# Design review: an antibody Fv against NADH dehydrogenase subunit NDUFA2

A lysine on a beta strand, just past a short glycine-containing loop, was the landmark of this site. The target was NADH dehydrogenase [ubiquinone] 1 alpha subcomplex subunit 2, an accessory subunit of mitochondrial complex I.

Target sequence: MGITLFRLASFTPKLKELRIILDPKGDTSKGVREYVERFYPNLKKSNPDLPILVRECSGVQPRLYARYGNGKEVSLSLANHAAPDIHKNLEAVGK

Starting Fv: VH: QVQLVQSGAEVKKPGASVKVSCKASGYDFYFYFMHWVRQAPGQGLEWMGYIIPSNGSTKYNEKFRGKATMTSDTSASTAYMELSSLRSDDTAVYYCARDTIGTLYLPYWGQGTTVTVSS VL: DIVMTQSPSTLSASVGDRVTITCKASQDIKKDLAWYQQKPGKAPKLLISDANKLQSGVPSRFSGSGSGTEFTLTISSLQPDDFATYFCQQDYDLPATFGQGTKLEIK

This is the structural model for those sequences.
């Protein structure tokens, strides 16, 4: 079982922007830091025209933000989630 | 299975208010937006807005700003819509409906609540 | 607001007929269109999303097509259960807007 299990995630063209906010040191961001390190390069390869912004802020609770072309915005907490659960959240947002 | 169960029919006089409830089950209530849609007798469907249960934020169709107030109680998995200063042209069936992430289309609907405003 | 215009307003047809309902948008909405069925006294039921994606549990006699400003819903062999009013809805921009409806009457 390699990293290739996740390389086929293609997001809906309705998704216009993803933002991930995380704490570079805080415990609640441990899972999202792991997710970004392991999966971000493949995510960007599969979605080269999608802006995916990763921002580090000390003391922040980690969150995912998604903006869609129809004007809808979604945000989800990533606090204390493991990387596989974070991947499921991104798949749901990009579907 | 997803279920949306709305409160029962209401008959009101002009000037009154009414609060319609929509109890959700079968899914994670905070994960999806709850929409409200109006259908006047013999008329089409009008989107009124949505509420985001996870933080209480709302988006209103400008036609209903000031008329409708949307709230939710995440602990009870229930969304509410209050209509104020009722007039006879507020007579309609009011539906709650759940969306999918990233779209405005509505795969799940409540049974509708008939609000009748008459003098 | 994006105006959605349906035609015809009323359509009479017999069991077994092929029927087509049209929905026109006031601007390009790509494929961001849904179709709903509503029976008297009932809530609308989502049939088709993204112009041509059939929802789970919807009979295959229903199909959708189109992009841009013109869209169609087709029922290939009309059944008694298909007597209803049909609405299109755009998913392109807020506020969400619906067509005025097409009432399909079974002869």
């Amino acid at each position: 079982m390699g990293i290739t299990l996740f390389r086929l995630a293609s997001f809906t063209p309705k998704l216009k922007e993803l933002r991930i906010i995380l704490d570079p040191k805080g415990d609640t961001s441990k899972g999202v830091r792991e997710y970004v390190e392991r999966f971000y390069p493949n995510l960007k390869k599969s979605n080269p025209d999608l802006p995916i912004l990763v921002r580090e802020c000390s003391g922040v609770q980690p969150r995912l933000y998604a903006r869609y072309g129809n004007g809808k915005e979604v945000s989800l907490s990533l606090a204390n989630h493991a990387a596989p659960d974070i991947h499921k959240n991104l798949e749901a947002v990009g579907k | 299975q997803v279920q949306l169960v709305q409160s029962g029919a209401e008959v009101k006089k002009p000037g009154a208010s009414v609060k319609v409830s929509c109890k959700a089950s079968g899914y994670d209530f905070y994960f999806y937006f709850m929409h409200w849609v109006r259908q006047a007798p013999g008329q089409g469907l009008e989107w009124m807005g949505y509420i985001i249960p996870s933080n209480g934020s709302t988006k209103y169709n400008e036609k209903f700003r000031g008329k409708a107030t949307m709230t939710s109680d995440t602990s009870a998995s229930t969304a509410y819509m209050e209509l104020s200063s009722l007039r006879s042209d507020d007579t309609a069936v009011y539906y709650c409906a759940r969306d999918t992430i990233g779209t405005l289309y509505l795969p799940y609907w409540g049974q509708g609540t008939t609000v009748t405003v008459s003098s | 607001d994006i105006v959605m215009t349906q035609s015809p307003s009323t359509l009479s047809a017999s069991v077994g007929d092929r029927v087509t309902i049209t929905c026109k948008a006031s601007q390009d909405i790509k494929k961001d269109l849904a179709w709903y069925q509503q029976k008297p006294g009932k809530a609308p039921k989502l049939l088709i999303s993204d112009a041509n994606k059939l929802q789970s549990g919807v009979p295959s006699r229903f199909s959708g097509s189109g992009s841009g400003t013109e869209f169609t819903l087709t029922i290939s062999s009309l059944q008694p259960d298909d007597f209803a009013t049909y609405f299109c809805q755009q998913d392109y921009d807020l506020p969400a807007t619906f067509g005025q409806g097409t009432k399909l009457e079974i002869k």

All structures and effects on binding were computed, not measured, with each verdict resting on how a structure prediction model judged the interface. Binder residues are marked heavy or light and numbered sequentially along each chain. Each variant was compared with the parent sequence, meaning the best design up to that point.

1. Heavy I52N, in CDR-H2, was predicted to be beneficial and entered the parent sequence. The starting Fv could not be placed reliably on the target, and the new asparagine had no consistent partner there. Contacts therefore did not explain the advantage of this polar side chain.

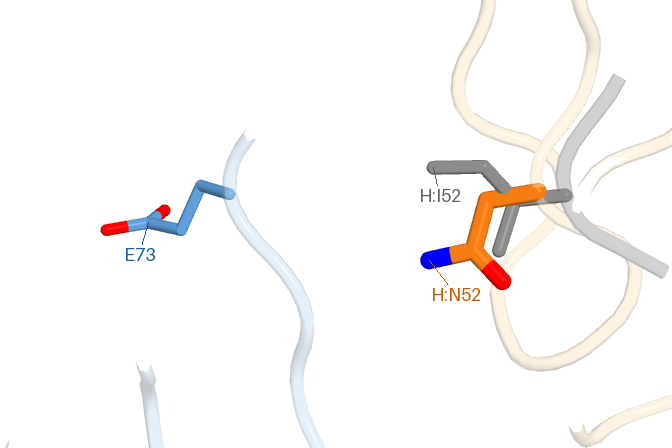
Heavy I52N near target E73, with the old side chain in gray, the new one in orange and the target in blue. Dashes in these pictures mark polar contacts in a single prediction; the text goes by what most predictions agree on, which may be fewer bonds.

2. Heavy T103S, in CDR-H3, weakened predicted binding and was dropped. The threonine had hydrogen-bonded through its backbone to target K72, whereas the variant had no dependable placement. Serine offers the same backbone groups, so the missing methyl may have mattered for packing or loop shape.

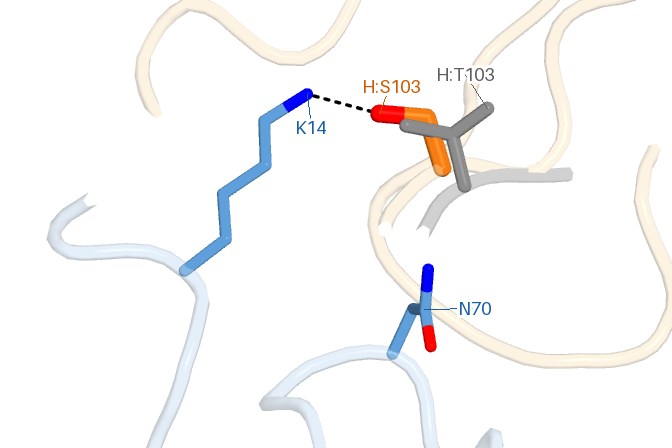
Heavy T103S beside target K14 and N70.

3. Heavy T100Q, also in CDR-H3, was predicted to be deleterious, and threonine stayed. Its backbone had likewise bonded to target K72, but with glutamine the binding mode became uncertain. A short, beta-branched residue may have supported the loop better than a long, flexible one.

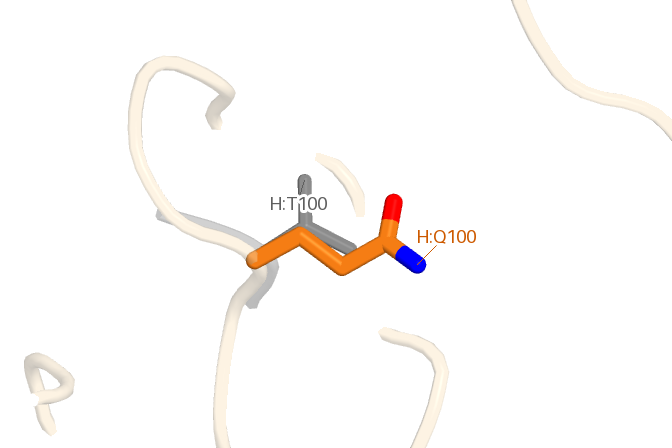
Heavy T100Q, with no target residue near enough to draw.

4. With heavy T100E, predicted binding was much weaker, and the edit was discarded. The arrangement that bonded this backbone to target K72 again gave way to an unreliable model. Since glutamate resembles glutamine in size, its charge, next to heavy D99, plausibly added to the penalty.

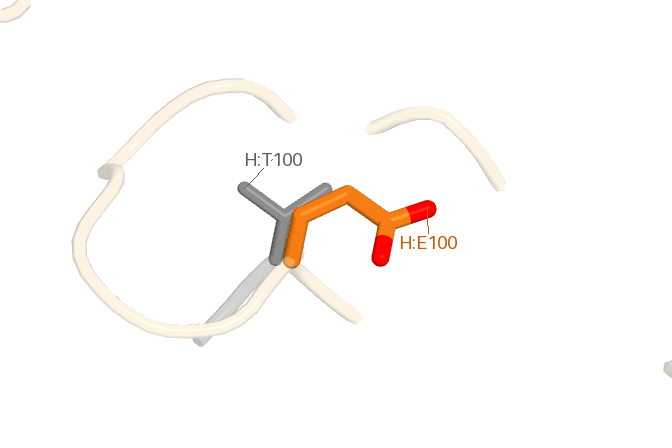
Heavy T100E, with the target's residues too distant to appear.

5. Heavy F33S, in CDR-H1, was predicted to be strongly beneficial and was carried forward. Phenylalanine had rested against target K72 and V74; serine instead hydrogen-bonded to K72, and heavy N52 gained a bond to the backbone of target E73. The backbone bonds from heavy T100 and T103 to target K72 disappeared, as did a bond from heavy Y105 to target K14. Replacing the ring with a small polar group apparently let the loops settle differently along the strand.

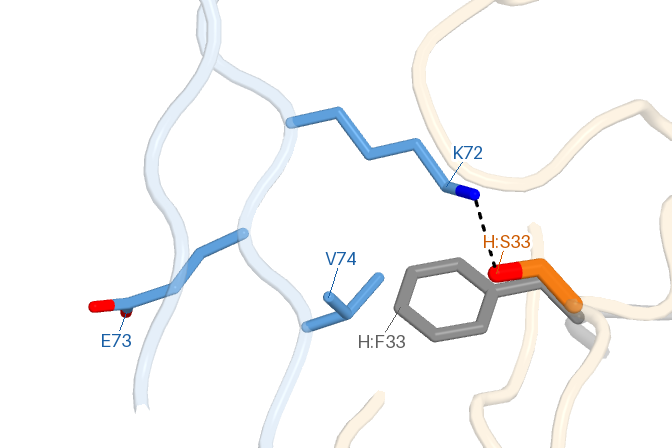
Heavy F33S with target K72, E73 and V74.

6. Heavy G102F, in CDR-H3, was predicted to be neutral, so the parent sequence kept glycine. The glycine backbone had bonded to target N70, while phenylalanine lay against target T12, Y68, V93, G94 and K95. Meanwhile, heavy I101 lost its packing with target A92 and V93, suggesting that one hydrophobic contact had merely replaced another.

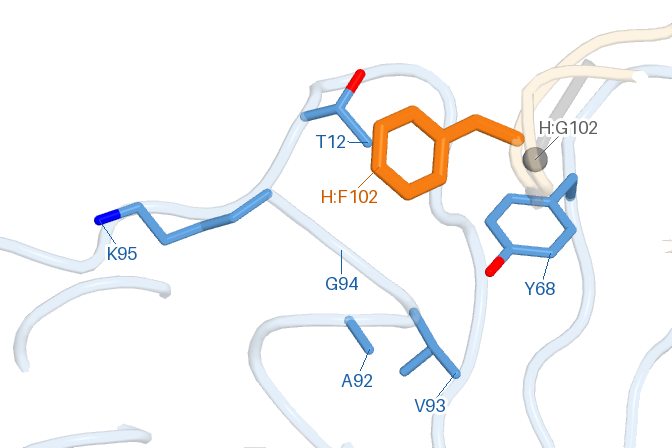
Heavy G102F among target T12, Y68, A92, V93, G94 and K95.

7. Light D91L, in CDR-L3, made predicted binding much weaker and was rejected. Aspartate had formed a salt bridge with target K14 and a hydrogen bond with target N70. A leucine side chain can supply neither, which probably explained why the variant found no convincing position on the target.

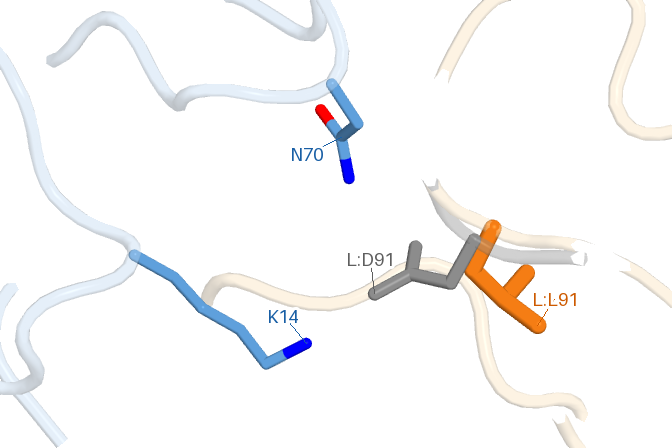
Light D91L laid onto the pose of the parent sequence, with target K14 and N70.

8. Heavy Y105D, in CDR-H3, was predicted to be strongly deleterious and was not kept. Tyrosine had only grazed target K14, and aspartate made no lasting contact, so direct interactions did not account for so large an effect. The ring may have supported the loop, or the added charge may have repelled the binder's own acidic residues.

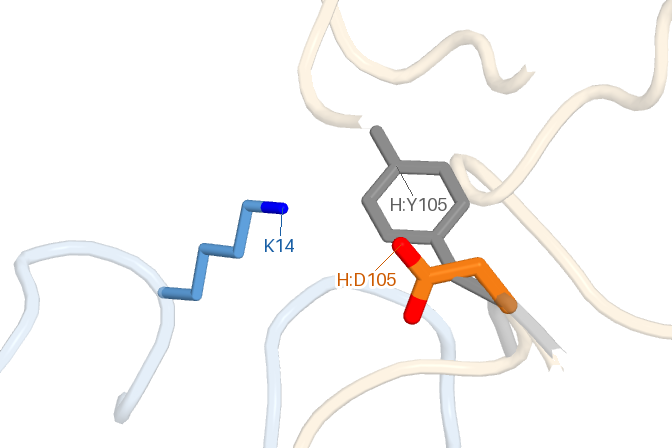
Heavy Y105D near target K14.

9. Predicted binding was weaker with heavy S33H, and serine remained. In place of serine's bond to target K72, histidine leaned on K72 and V74 and bonded to the target E73 backbone. Heavy S54 gained a bond to target R63, and heavy T100 and T103 recovered their backbone bonds to target K72. However, heavy N52 lost target E73, and heavy I101 lost target K72 and V74. The pattern recalled phenylalanine, suggesting that a ring here imposed a less favorable arrangement.

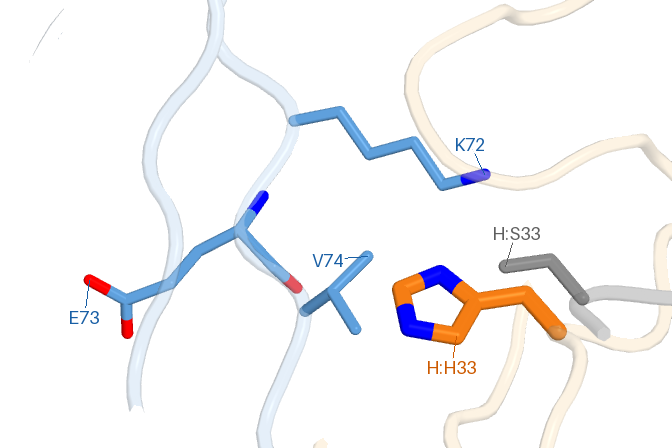
Heavy S33H alongside target K72, E73 and V74.

10. Heavy N55D, in CDR-H2, gave stronger predicted binding and joined the parent sequence. Asparagine had only brushed target R63 and S75, whereas aspartate hydrogen-bonded to both the backbone and side chain of S75. Heavy F31 gained packing against target N89, and heavy N52 replaced heavy I101 against target V74. A carboxylate is a strong hydrogen-bond acceptor, and the nearby arginine may also have favored its charge.

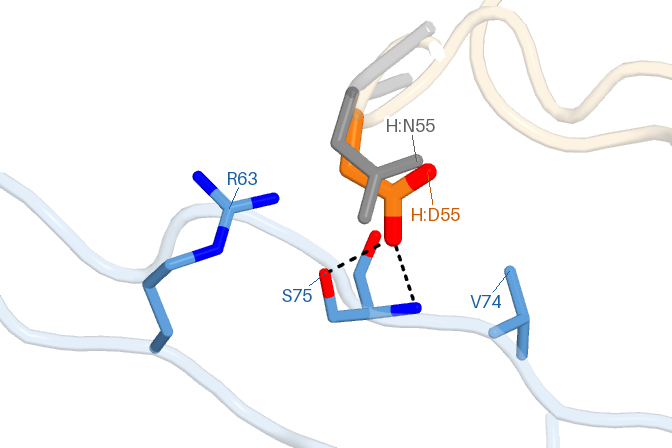
Heavy N55D with target R63, V74 and S75.

11. Heavy D55R was predicted to be strongly deleterious, leaving aspartate in place. Arginine exchanged the bonds to target S75 for one to target Y65 and pressed against target R63, where like charges probably repelled. Heavy I101 regained target V74, but heavy F31 lost target N89, and heavy N52 lost target E73 and V74.

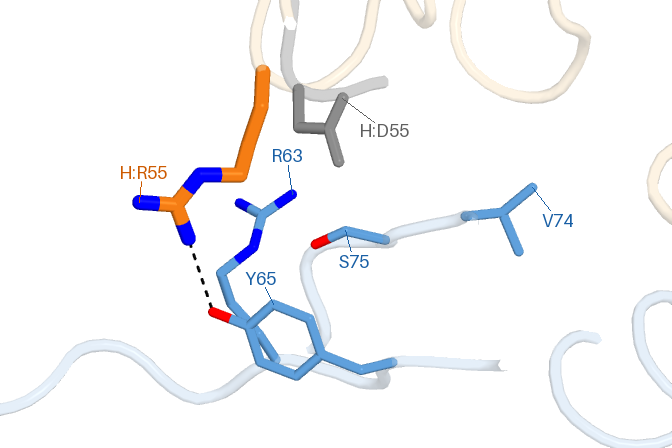
Heavy D55R with target R63, Y65, V74 and S75.

12. Heavy S33N sharply weakened predicted binding and was set aside. Serine had bonded to target K72, but with asparagine the complex could not be modelled with confidence. The position seemed to suit a compact hydroxyl specifically. Bulk alone was an incomplete explanation, since the larger histidine had cost less against its own parent sequence.

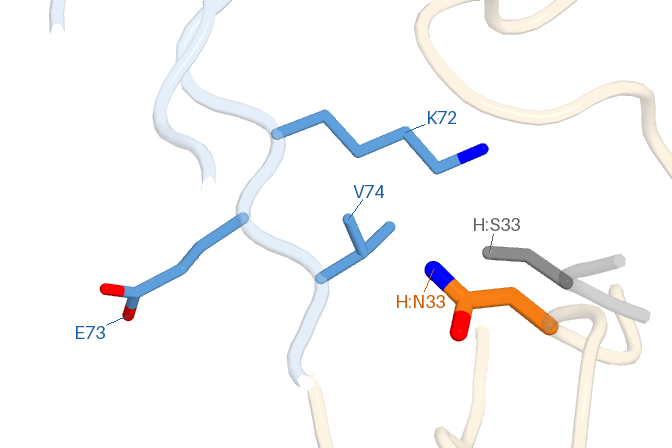
Heavy S33N beside target K72, E73 and V74.

13. Heavy Y30F, in CDR-H1, was predicted to be deleterious and was dropped. Tyrosine had lain against target L76 and bonded to the target S77 backbone; phenylalanine, lacking the hydroxyl, held neither contact. CDR-H2 also loosened, losing heavy N52's packing with target V74, heavy S54's backbone bond to target R63 and heavy D55's bond to the target S75 backbone.

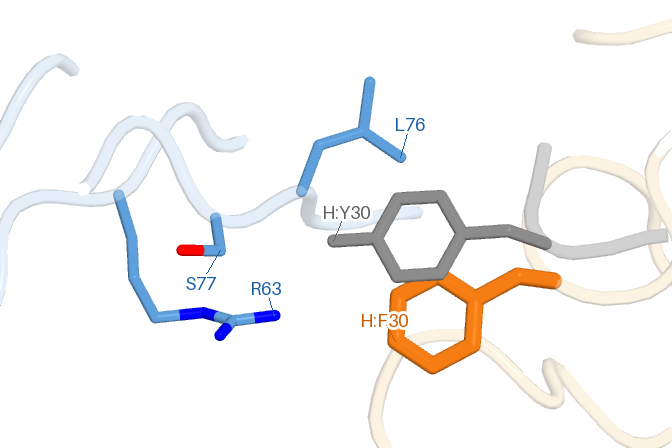
Heavy Y30F near target R63, L76 and S77.

14. Heavy T103I gave weaker predicted binding, so threonine was retained. Both side chains sat against target K14, but the variant lost the backbone bond from heavy I101 to target K72. Together with the serine variant, this suggested that the loop benefited from both threonine's branching and its hydroxyl.

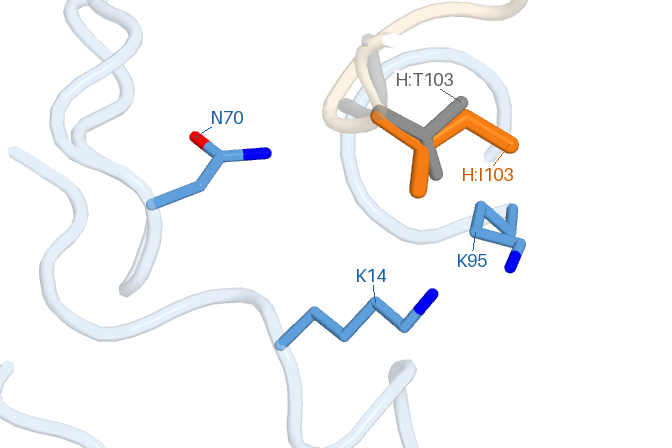
Heavy T103I with target K14, N70 and K95.

15. Heavy Y30H was predicted to be neutral and was not adopted. Tyrosine's packing with target L76 and bond to target S77 shrank to a faint touch on L76, and the same CDR-H2 contacts vanished as with phenylalanine. The contacts thus did not explain why histidine was tolerated, although a ring with a polar group may have suited the position.

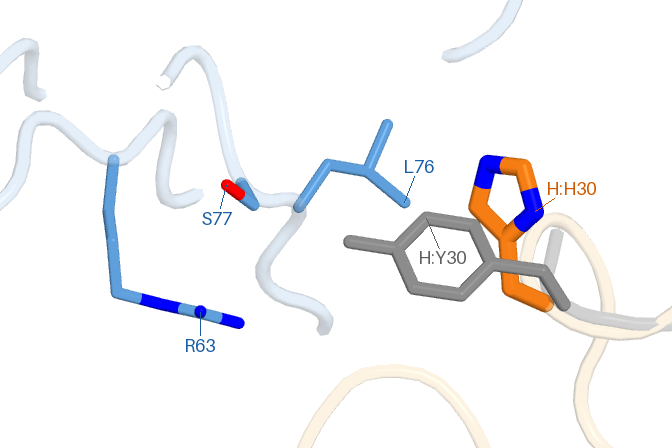
Heavy Y30H beside target R63, L76 and S77.

16. Predicted binding was weaker with heavy N52D, and asparagine stayed. The amide had bonded to the target E73 backbone and rested on target V74; aspartate bonded to the target S75 backbone instead, while heavy D55 lost that same partner. Heavy T100 regained its backbone bond to target K72, but heavy F31 lost target N89, and heavy S54 lost its backbone bond to target R63. The neighboring carboxylates may have competed for one backbone donor.

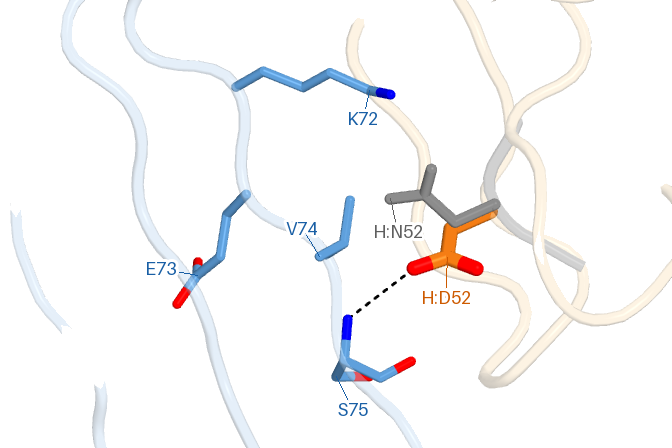
Heavy N52D along target K72, E73, V74 and S75.

The best design overall was variant 10, which combined heavy I52N, F33S and N55D. Its predicted binding was much stronger than that of the starting Fv, and its interface was modelled with confidence.

Final Fv: VH: QVQLVQSGAEVKKPGASVKVSCKASGYDFYFYSMHWVRQAPGQGLEWMGYINPSDGSTKYNEKFRGKATMTSDTSASTAYMELSSLRSDDTAVYYCARDTIGTLYLPYWGQGTTVTVSS VL: DIVMTQSPSTLSASVGDRVTITCKASQDIKKDLAWYQQKPGKAPKLLISDANKLQSGVPSRFSGSGSGTEFTLTISSLQPDDFATYFCQQDYDLPATFGQGTKLEIK

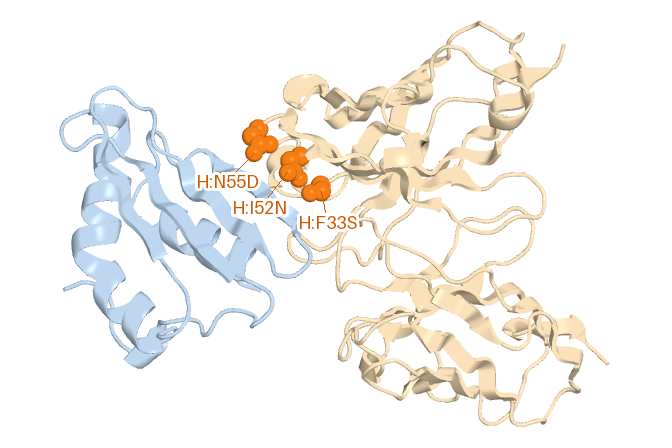
The whole final complex, with the target in pale blue, the binder in pale orange and the side chains that differ from the start as orange spheres.

The predictions favored a binder that met both target lysines with acidic side chains. Target K72 took a salt bridge from heavy D99, packing from heavy Y50, and hydrogen bonds from the small heavy S33 and the heavy I101 backbone. Target K14 paired with light D32, D50 and D91, of which only the last was varied.

Along the strand from target E73 to S77, the models preferred polar groups that could bond to the backbone: an amide at heavy 52, a carboxylate at heavy 55 and tyrosine at heavy 30, where histidine was also tolerated. Hydrophobic packing came from heavy F31 on target L76 and N89, and from heavy I101 on target A92 and V93. In CDR-H3, the predictions favored keeping threonine at heavy 100 and 103 and tyrosine at heavy 105, while a ring at heavy 102 brought no net gain. They argued against larger residues at heavy 33, phenylalanine at heavy 30, positive charge beside target R63, removal of the acid at light 91, and new acids at heavy 52, 100 or 105.